# Substitutions in a nanobody designed against an actinomycete sulfurtransferase

The target was a sulfurtransferase from Actinomycetes.

Target sequence: MGADALERVAVVVDARAPERFRGEAEPVDPVAGHVPGAVNVDTARNLDNHGHFRGAAELRELYAGVGATEGADVAAYCGSGVTATHDILAMEVAGIHSALFASSWSGWVADPEHPVERG

Starting nanobody, numbered sequentially along the chain: QVQLQESGGGLVQAGGSLRLSCAASGNTFGINVMGWYRQAPGKEREFVAGILDGMLIYADSVKGRFTISRDNAKNTVYLQMNSLKPEDTAVYYCAALSPLPARWYWGQGTQVTVSS

The two are predicted to dock like this:
């Protein structure tokens, strides 16, 4: 999906590390922060202590905690689009369908008219 | 364009096994998720199993009974289904997620019927 469609999505999931989400570190792009209104689920949170994906019930609880539930309009992004598929697959395990904003943070900030949120 | 072709479905008695295959062809560059969904009559399509960069993921209902694997050289994903139950009866769809273009690709489906 494109950037304009993202504004109409009920839940936008940022799959990046929390410090990038909050705008405290940005090693890749010239602008730090996140898409306004986005919630953060770092891909590491999909995994247990042994590096395996968590079960469906655990993932469902995790994503419900950020407002991503079955039937909701959900999109996910990351830095450049690839690692967001990790959150999308985790949500599929939980029974939640989501769309990929493939251009992700890099695409969002390439347009200086796009607003930025931090924290 | 990506085409997904499933095979290996059929009729099997409860407790039996089947192995599904899904061959991907066309412009498969960038596909990093492949997996299986199923749809029983009158129900929504549901996730069964997936593989992302070597990580294996299963729905709770099939965990311990089904095994997903991938042969990257052949662009083929497999679903080994053991200890089959009547509730596993469904059309099984191969799926692939591409980040560029950002979309899901779907196969035509293969019927699995588990008799009691």
């Amino acid at each position: 999906m494109g950037a304009d469609a993202l504004e109409r999505v009920a839940v936008v999931v940022d799959a990046r590390a929390p410090e990038r989400f909050r705008g405290e570190a940005e090693p890749v792009d010239p602008v730090a922060g996140h898409v306004p209104g986005a919630v953060n689920v770092d891909t590491a949170r999909n995994l247990d202590n042994h590096g395996h994906f968590r079960g469906a019930a655990e993932l469902r609880e995790l994503y419900a905690g950020v407002g991503a539930t079955e039937g909701a309009d959900v999109a996910a992004y990351c830095g450049s689009g690839v690692t967001a598929t990790h959150d999308i697959l985790a949500m599929e395990v939980a029974g939640i369908h989501s769309a990929l904003f493939a251009s992700s943070w890099s695409g969002w900030v390439a347009d200086p008219e796009h607003p930025v949120e931090r924290g | 364009q990506v085409q997904l072709q499933e095979s290996g479905g059929g009729l099997v008695q409860a407790g039996g096994s089947l192995r599904l295959s899904c061959a991907a062809s066309g412009n498969t560059f960038g596909i990093n998720v492949m997996g299986w969904y199923r749809q029983a009559p009158g129900k929504e399509r549901e996730f069964v199993a997936g593989i992302l960069d070597g990580m294996l993921i299963y729905a709770d209902s099939v965990k311990g009974r089904f095994t997903i694997s991938r042969d990257n050289a052949k662009n083929t994903v497999y679903l080994q289904m053991n200890s089959l139950k009547p509730e596993d009866t469904a059309v099984y769809y191969c799926a692939a997620l591409s980040p560029l273009p950002a979309r899901w690709y779907w196969g035509q489906g293969t019927q699995v019927t588990v008799s009691s």

All structures and binding outcomes were computed, and none was measured experimentally.

## Step 1: Leu97Phe

Set against the starting design, the Leu97Phe variant was predicted to be a stronger binder. Leu97, in the nanobody's CDR3, had packed against target Thr85 and Ile88. Phenylalanine kept the contact with Thr85 and exchanged Ile88 for target Leu100, suggesting that the larger ring better spanned the surface between helix and strand. The variant became the template, the design on which further substitutions were made.

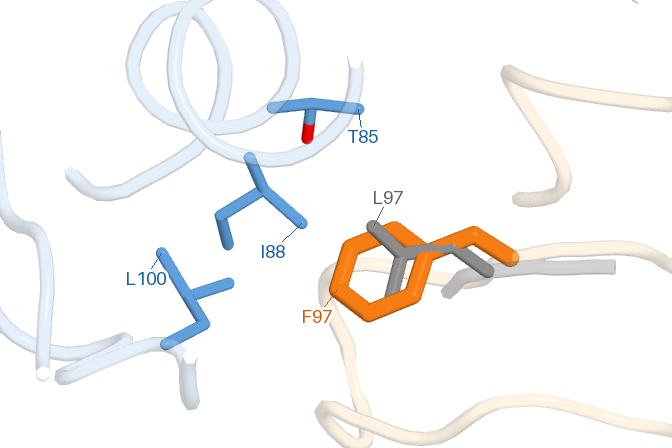
Leu97Phe, with the old side chain in gray, the new one in orange and target Thr85, Ile88 and Leu100 in blue. These views use one predicted model apiece and draw its polar contacts as dashes; only those that persist from model to model count as bonds in the text.

## Step 2: Met55Glu/Pro99Tyr/Pro101Thr

Met55Glu/Pro99Tyr/Pro101Thr was predicted to enhance affinity relative to the template. In CDR2, Met55 had rested on target Leu47 and Phe53; glutamate retained Phe53 and formed a hydrogen bond to target His86. In CDR3, Tyr99 packed against target Val82, which proline had only grazed, while position 101 made no persistent contact before or after. Binder Ile57 also reached target Val93, and binder Phe97 reached target Ile88. Both the polar contact and the added packing may have contributed, and all three substitutions were carried forward.

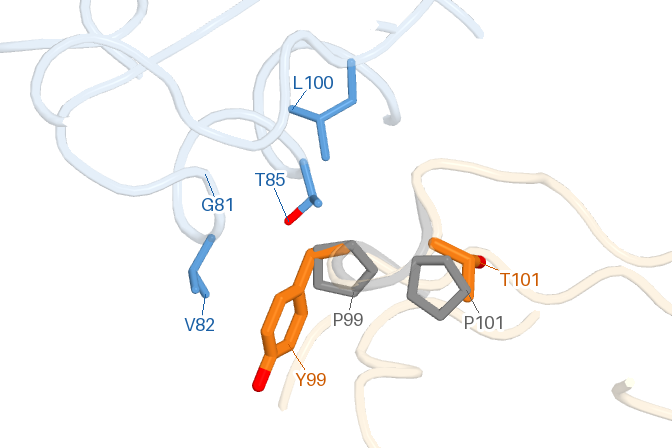
Pro99Tyr and Pro101Thr with target Gly81, Val82, Thr85 and Leu100.

## Step 3: Leu52Pro/Phe97Met/Tyr99Thr

The modelled grip of the Leu52Pro/Phe97Met/Tyr99Thr variant was far looser than the template's. Leu52 in CDR2 had lain against target His86 and Leu89, while the CDR3 rings at 97 and 99 had covered target Val82, Thr85, Ile88 and Leu100. The variant could not be placed reliably on the target. Proline may have distorted CDR2, or losing the rings may have removed too much packing surface. The template was kept.

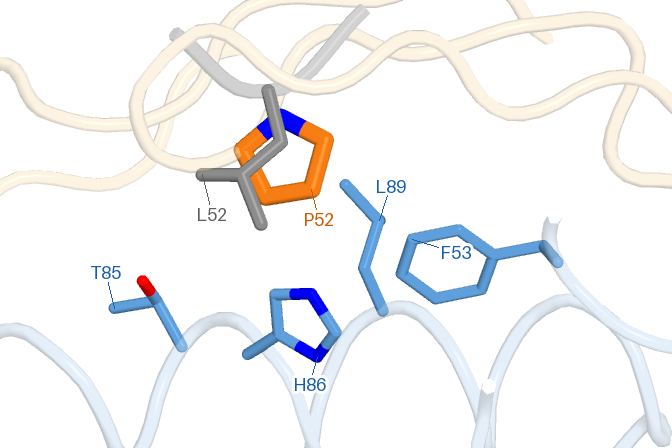
Leu52Pro with target Phe53, Thr85, His86 and Leu89.

## Step 4: Ala102Asn

Next to the template, the Ala102Asn variant was predicted to bind far worse. Ala102 in CDR3 had touched target Leu100. Asparagine preserved this contact, reached target Ala99 and hydrogen-bonded to the Leu100 backbone. Elsewhere, however, binder Glu55 lost its hydrogen bond to target His86, and binder Tyr37 and Ile57 no longer packed against target Glu92 and Val93, respectively. Accommodating the larger polar group may have shifted the whole nanobody, and the substitution was discarded.

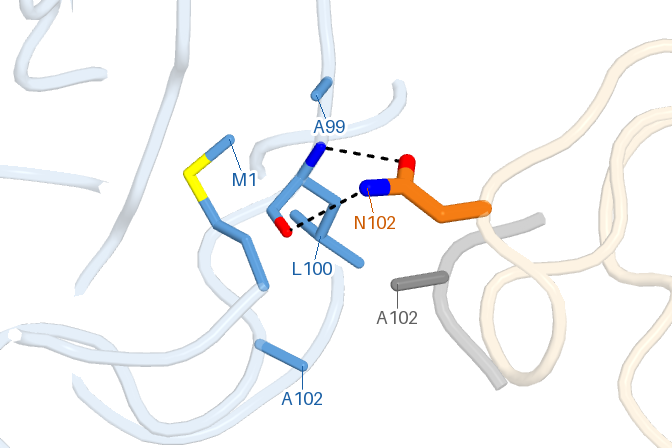
Binder Ala102Asn with the target's Met1, Ala99, Leu100 and Ala102.

## Step 5: Phe29Asp

For Phe29Asp, computed binding was essentially flat. Neither residue at this CDR1 position made a lasting contact with the target, which probably explains why exchanging an aromatic ring for a charge mattered so little. The template retained Phe29.

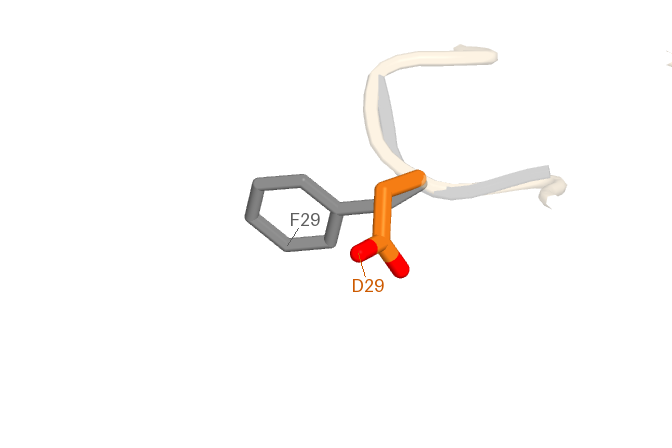
Phe29Asp, with no target residue near enough to be drawn.

## Step 6: Leu52Lys/Glu55Asp/Ile57Thr

Judged against the template, Leu52Lys/Glu55Asp/Ile57Thr conferred greatly diminished predicted binding. These CDR2 residues had together covered target Phe53, His86, Leu89 and Val93, and no dependable binding mode emerged once they were replaced. Lysine and threonine would bring charge and polarity to a largely nonpolar patch, and the shorter aspartate might not reach His86. These possible causes could not be separated, and the set was dropped.

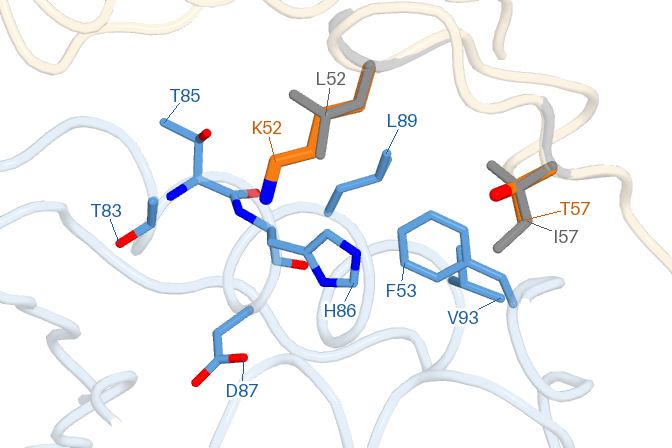
Ile57Thr and Leu52Lys, superimposed on the template's pose, with target residues including Phe53, His86, Leu89 and Val93.

## Step 7: Asn32Tyr/Tyr99Leu/Ala102Ile

The Asn32Tyr/Tyr99Leu/Ala102Ile variant was predicted to be a much weaker binder than the template. Asn32 in CDR1 had packed against and hydrogen-bonded to target Thr85, while binder Tyr99 and Ala102 had met target Val82 and Leu100. The variant's position was too uncertain to assign new contacts. Crowding at 32 or 102 was plausible, as was a cost from losing the ring at 99. None of the changes was retained.

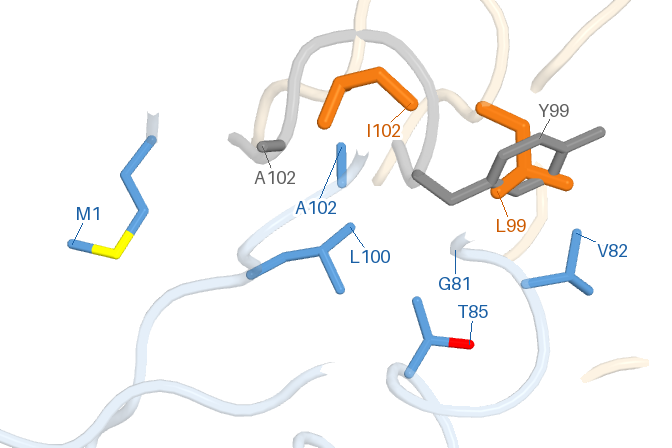
Tyr99Leu and Ala102Ile with target residues including Gly81, Val82, Thr85 and Leu100.

## Step 8: Trp104Phe

Compared with the template, Trp104Phe was predicted to reduce affinity. Trp104 in CDR3 had leaned on target Glu92, and phenylalanine contacted both Glu92 and target Ile88. The contacts therefore did not account for the decline. Tryptophan was kept.

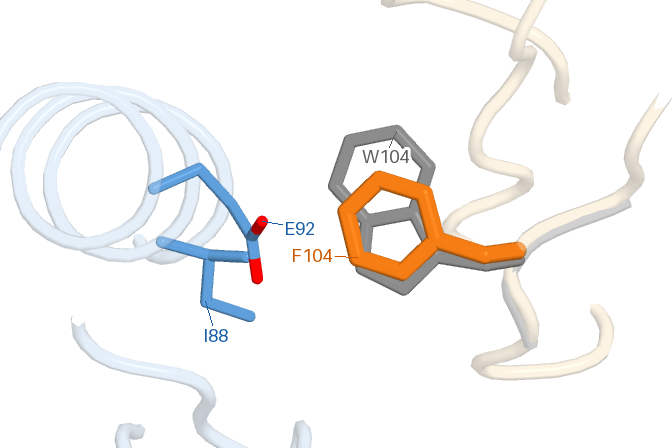
Trp104Phe with target Ile88 and Glu92.

## Step 9: Tyr99Arg

The Tyr99Arg variant's computed hold on the target was far looser than before. Binder Tyr99 had covered target Val82, whereas arginine yielded no credible arrangement of the complex. A flexible, charged side chain was probably a poor substitute for a ring against this nonpolar residue. The template was unchanged.

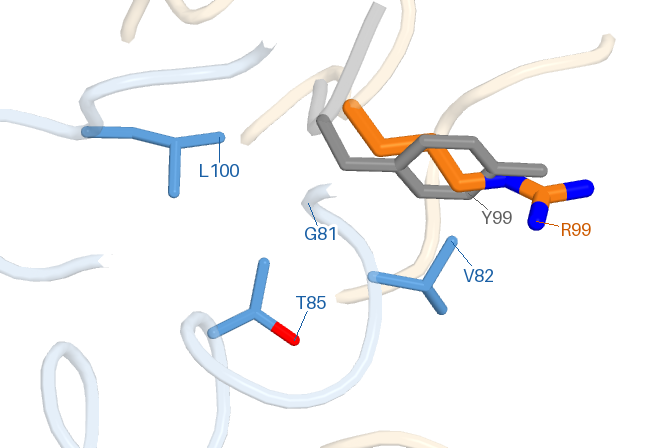
Tyr99Arg, overlaid on the template's pose, with target Gly81, Val82, Thr85 and Leu100.

## Step 10: Phe97Trp

Beside the template, the Phe97Trp variant was expected to bind worse. Tryptophan kept the packing against target Thr85, Ile88 and Leu100 and added a hydrogen bond to Thr85. Yet binder Tyr37, Glu55 and Ile57 lost the same contacts as with Ala102Asn. Since phenylalanine had also outperformed leucine, the site seemed to have a preferred size, beyond which a local gain disturbed the fit elsewhere. Phe97 remained.

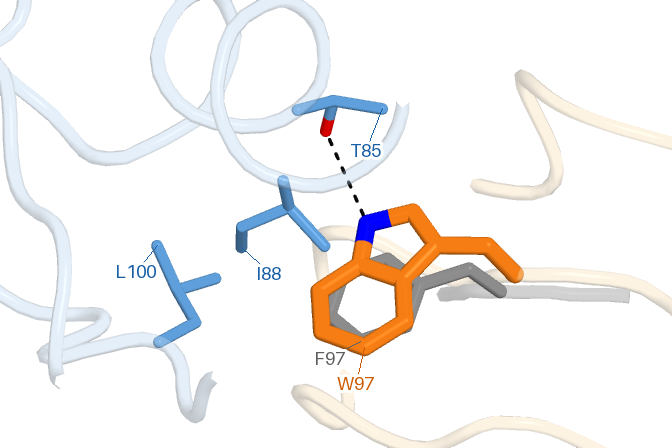
Phe97Trp with target Thr85, Ile88 and Leu100.

## Step 11: Asn32Ser/Leu56Ala/Tyr99Phe

With Asn32Ser/Leu56Ala/Tyr99Phe, predicted binding stayed about level. Binder Ser32 preserved the hydrogen bond to target Thr85 but not the packing, and position 56 in CDR2 only brushed target Phe53 with either side chain. Binder Phe99 met target Val82 as tyrosine had, suggesting that the hydroxyl was dispensable. Binder Tyr37 lost its packing against target Glu92, and binder Glu55 its hydrogen bond to target His86, so those losses alone probably did not explain steps 4 and 10. The variant was not adopted.

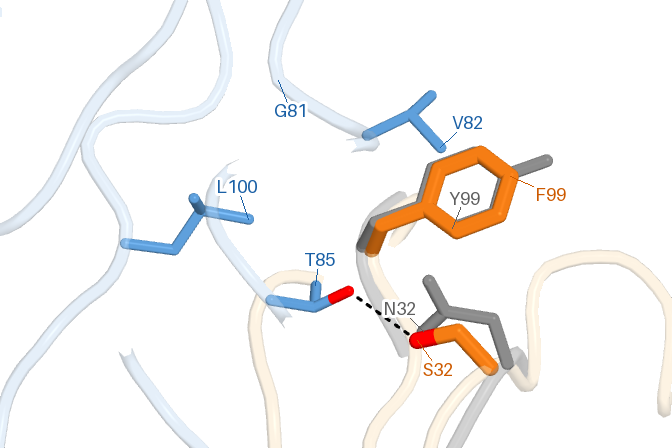
Tyr99Phe and Asn32Ser with target Gly81, Val82, Thr85 and Leu100.

## Step 12: Ile57Ala

Relative to the template, Ile57Ala conferred improved predicted binding. Isoleucine had contacted target Phe53, Leu89 and Val93, of which alanine kept only Phe53. Around it, binder Leu56 gained a backbone hydrogen bond to target His52, binder Glu55 reached target Leu47, and binder Leu52 exchanged target Leu89 for Thr85. Framework Tyr37 stopped packing against target Glu92. Removing the branched side chain apparently let CDR2 settle closer to the target loop bearing His52 and Phe53, outweighing the lost packing. This variant became the template.

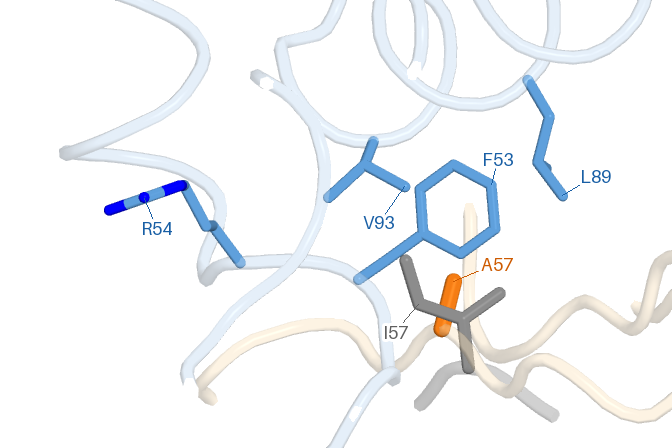
Ile57Ala with target Phe53, Arg54, Leu89 and Val93.

## Step 13: Glu55Ile

Set against the new template, the Glu55Ile variant was predicted to be a roughly equivalent binder. Glutamate had packed against target Leu47 and Phe53 and hydrogen-bonded to target His86. Isoleucine lay against target His52 and Phe53 instead, and binder Leu52 regained target Leu89. The new packing may have offset the lost contacts. Glu55 was retained.

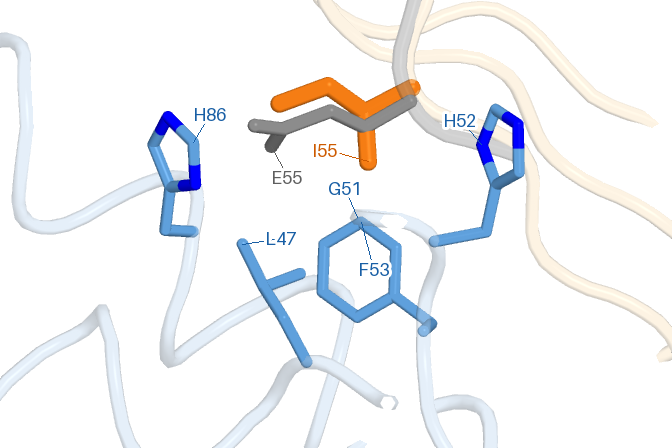
Glu55Ile with target Leu47, Gly51, His52, Phe53 and His86.

## Step 14: Gly50Leu/Leu52Trp/Leu56Ala

Gly50Leu/Leu52Trp/Leu56Ala was predicted to reduce affinity sharply. In the template's CDR2, Gly50 had skimmed target Leu89, Leu52 had contacted target Thr85 and His86, and Leu56 had packed against target His52 while forming backbone hydrogen bonds with it and Phe53. The variant had no well-defined placement. Added bulk at 50 or 52 may have blocked close approach, although a cost from Leu56Ala could not be excluded. The set was rejected.

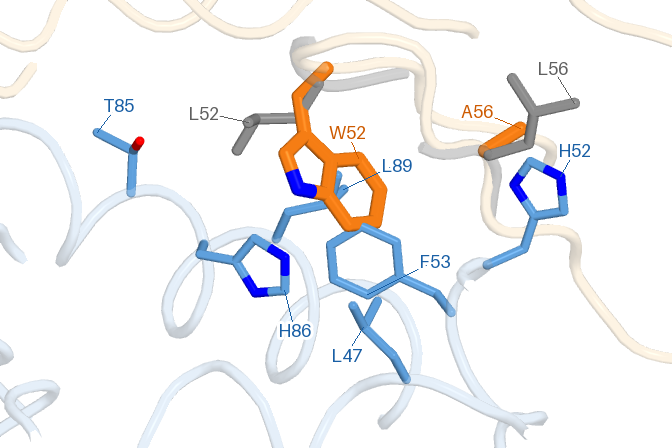
Leu52Trp and Leu56Ala, superimposed on the template's pose, with target Leu47, His52, Phe53, Thr85, His86 and Leu89.

## Step 15: Glu55Val

The modelled grip of the Glu55Val variant was about as tight as the template's. Like isoleucine, valine gave up target Leu47 and His86, kept Phe53 and added His52, while binder Leu52 again recovered target Leu89. This supported the inference that position 55 did not require a charge. The template stayed as it was.

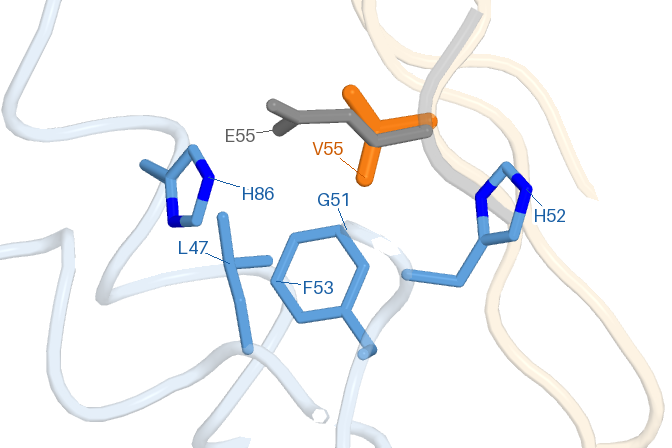
Glu55Val with target Leu47, Gly51, His52, Phe53 and His86.

## Step 16: Gly50Lys

Next to the template, the Gly50Lys variant was predicted to bind far worse. Glycine had made only glancing contact with target Leu89, yet lysine left the complex without a reliable geometry. The absence of a side chain probably allowed the target helix to approach, whereas a long, charged one would crowd a nonpolar surface. Gly50 was kept.

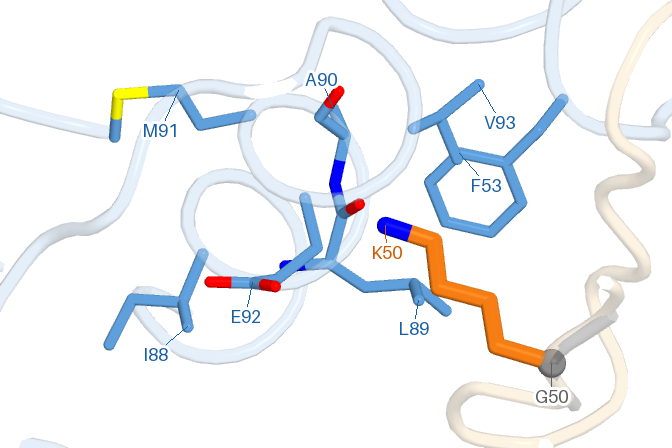
Gly50Lys, overlaid on the template's pose, with target residues including Phe53, Ile88, Leu89, Glu92 and Val93.

## Step 17: Ala57Pro

For Ala57Pro, computed binding was down. Proline kept alanine's contact with target Phe53 and added target Leu89 and Val93, as seen with isoleucine. Binder Leu52 moved back from target Thr85 to Leu89, and binder Leu56 lost both its packing and its backbone hydrogen bond with target His52. Extra bulk or backbone constraint at 57 seemed to undo the closer seating of CDR2, and alanine was retained.

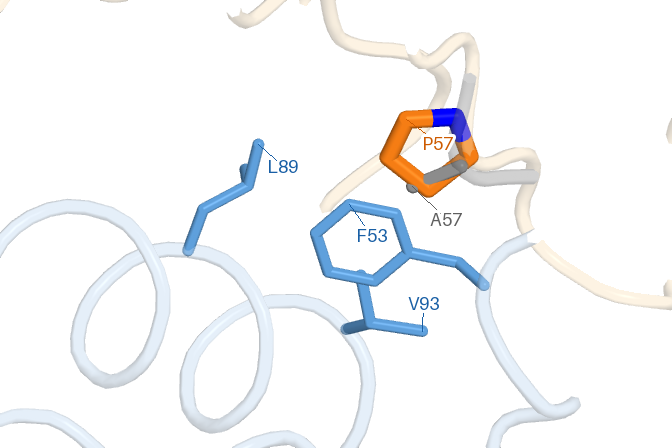
Ala57Pro with target Phe53, Leu89 and Val93.

## Final design: Met55Glu/Ile57Ala/Leu97Phe/Pro99Tyr/Pro101Thr

The best design was the template from step 12, which also carried the substitutions of steps 1 and 2. It was predicted to bind far better than the starting nanobody, and its interface was modelled with confidence.

Final sequence: QVQLQESGGGLVQAGGSLRLSCAASGNTFGINVMGWYRQAPGKEREFVAGILDGELAYADSVKGRFTISRDNAKNTVYLQMNSLKPEDTAVYYCAAFSYLTARWYWGQGTQVTVSS

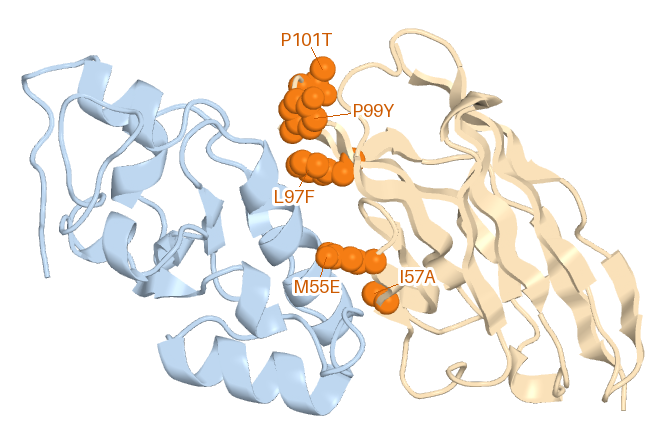
The final complex, with the target in pale blue, the binder in pale orange and side chains that differ from the start as orange spheres.

The predictions favored a binder that covered the target's helical surface from Val82 to Val93, with CDR3 extending to target Leu100 and CDR2 to target His52 and Phe53. In CDR3, they preferred phenylalanine at 97 over leucine or tryptophan, alanine at 102 over asparagine, and tryptophan at 104 over phenylalanine. An aromatic ring at 99 appeared to suit target Val82.

In CDR2, the models favored small residues, glycine at 50 and alanine at 57, with the backbone of Leu56 bonded to the target loop. Position 55 accepted glutamate, isoleucine or valine, each against target Phe53. Binder Leu52 lay on target Thr85 and His86, but it was replaced only in combinations, all unfavorable, so its own requirements remained uncertain.

In CDR1, a small polar residue at 32 supplied a hydrogen bond to target Thr85. Several binder contacts were never varied: Val33 and Phe47 covered target Leu89, Tyr37 hydrogen-bonded to target Glu92, and Asp60 bonded to the backbone of target Ala56. Binder Glu44 remained near target Glu70, a possible repulsion that went untested.

The predictions disfavored long, positively charged side chains at 50 and 99, and larger residues than the preferred ones at 57, 97 and 102, where contacts gained locally came with losses elsewhere in the interface.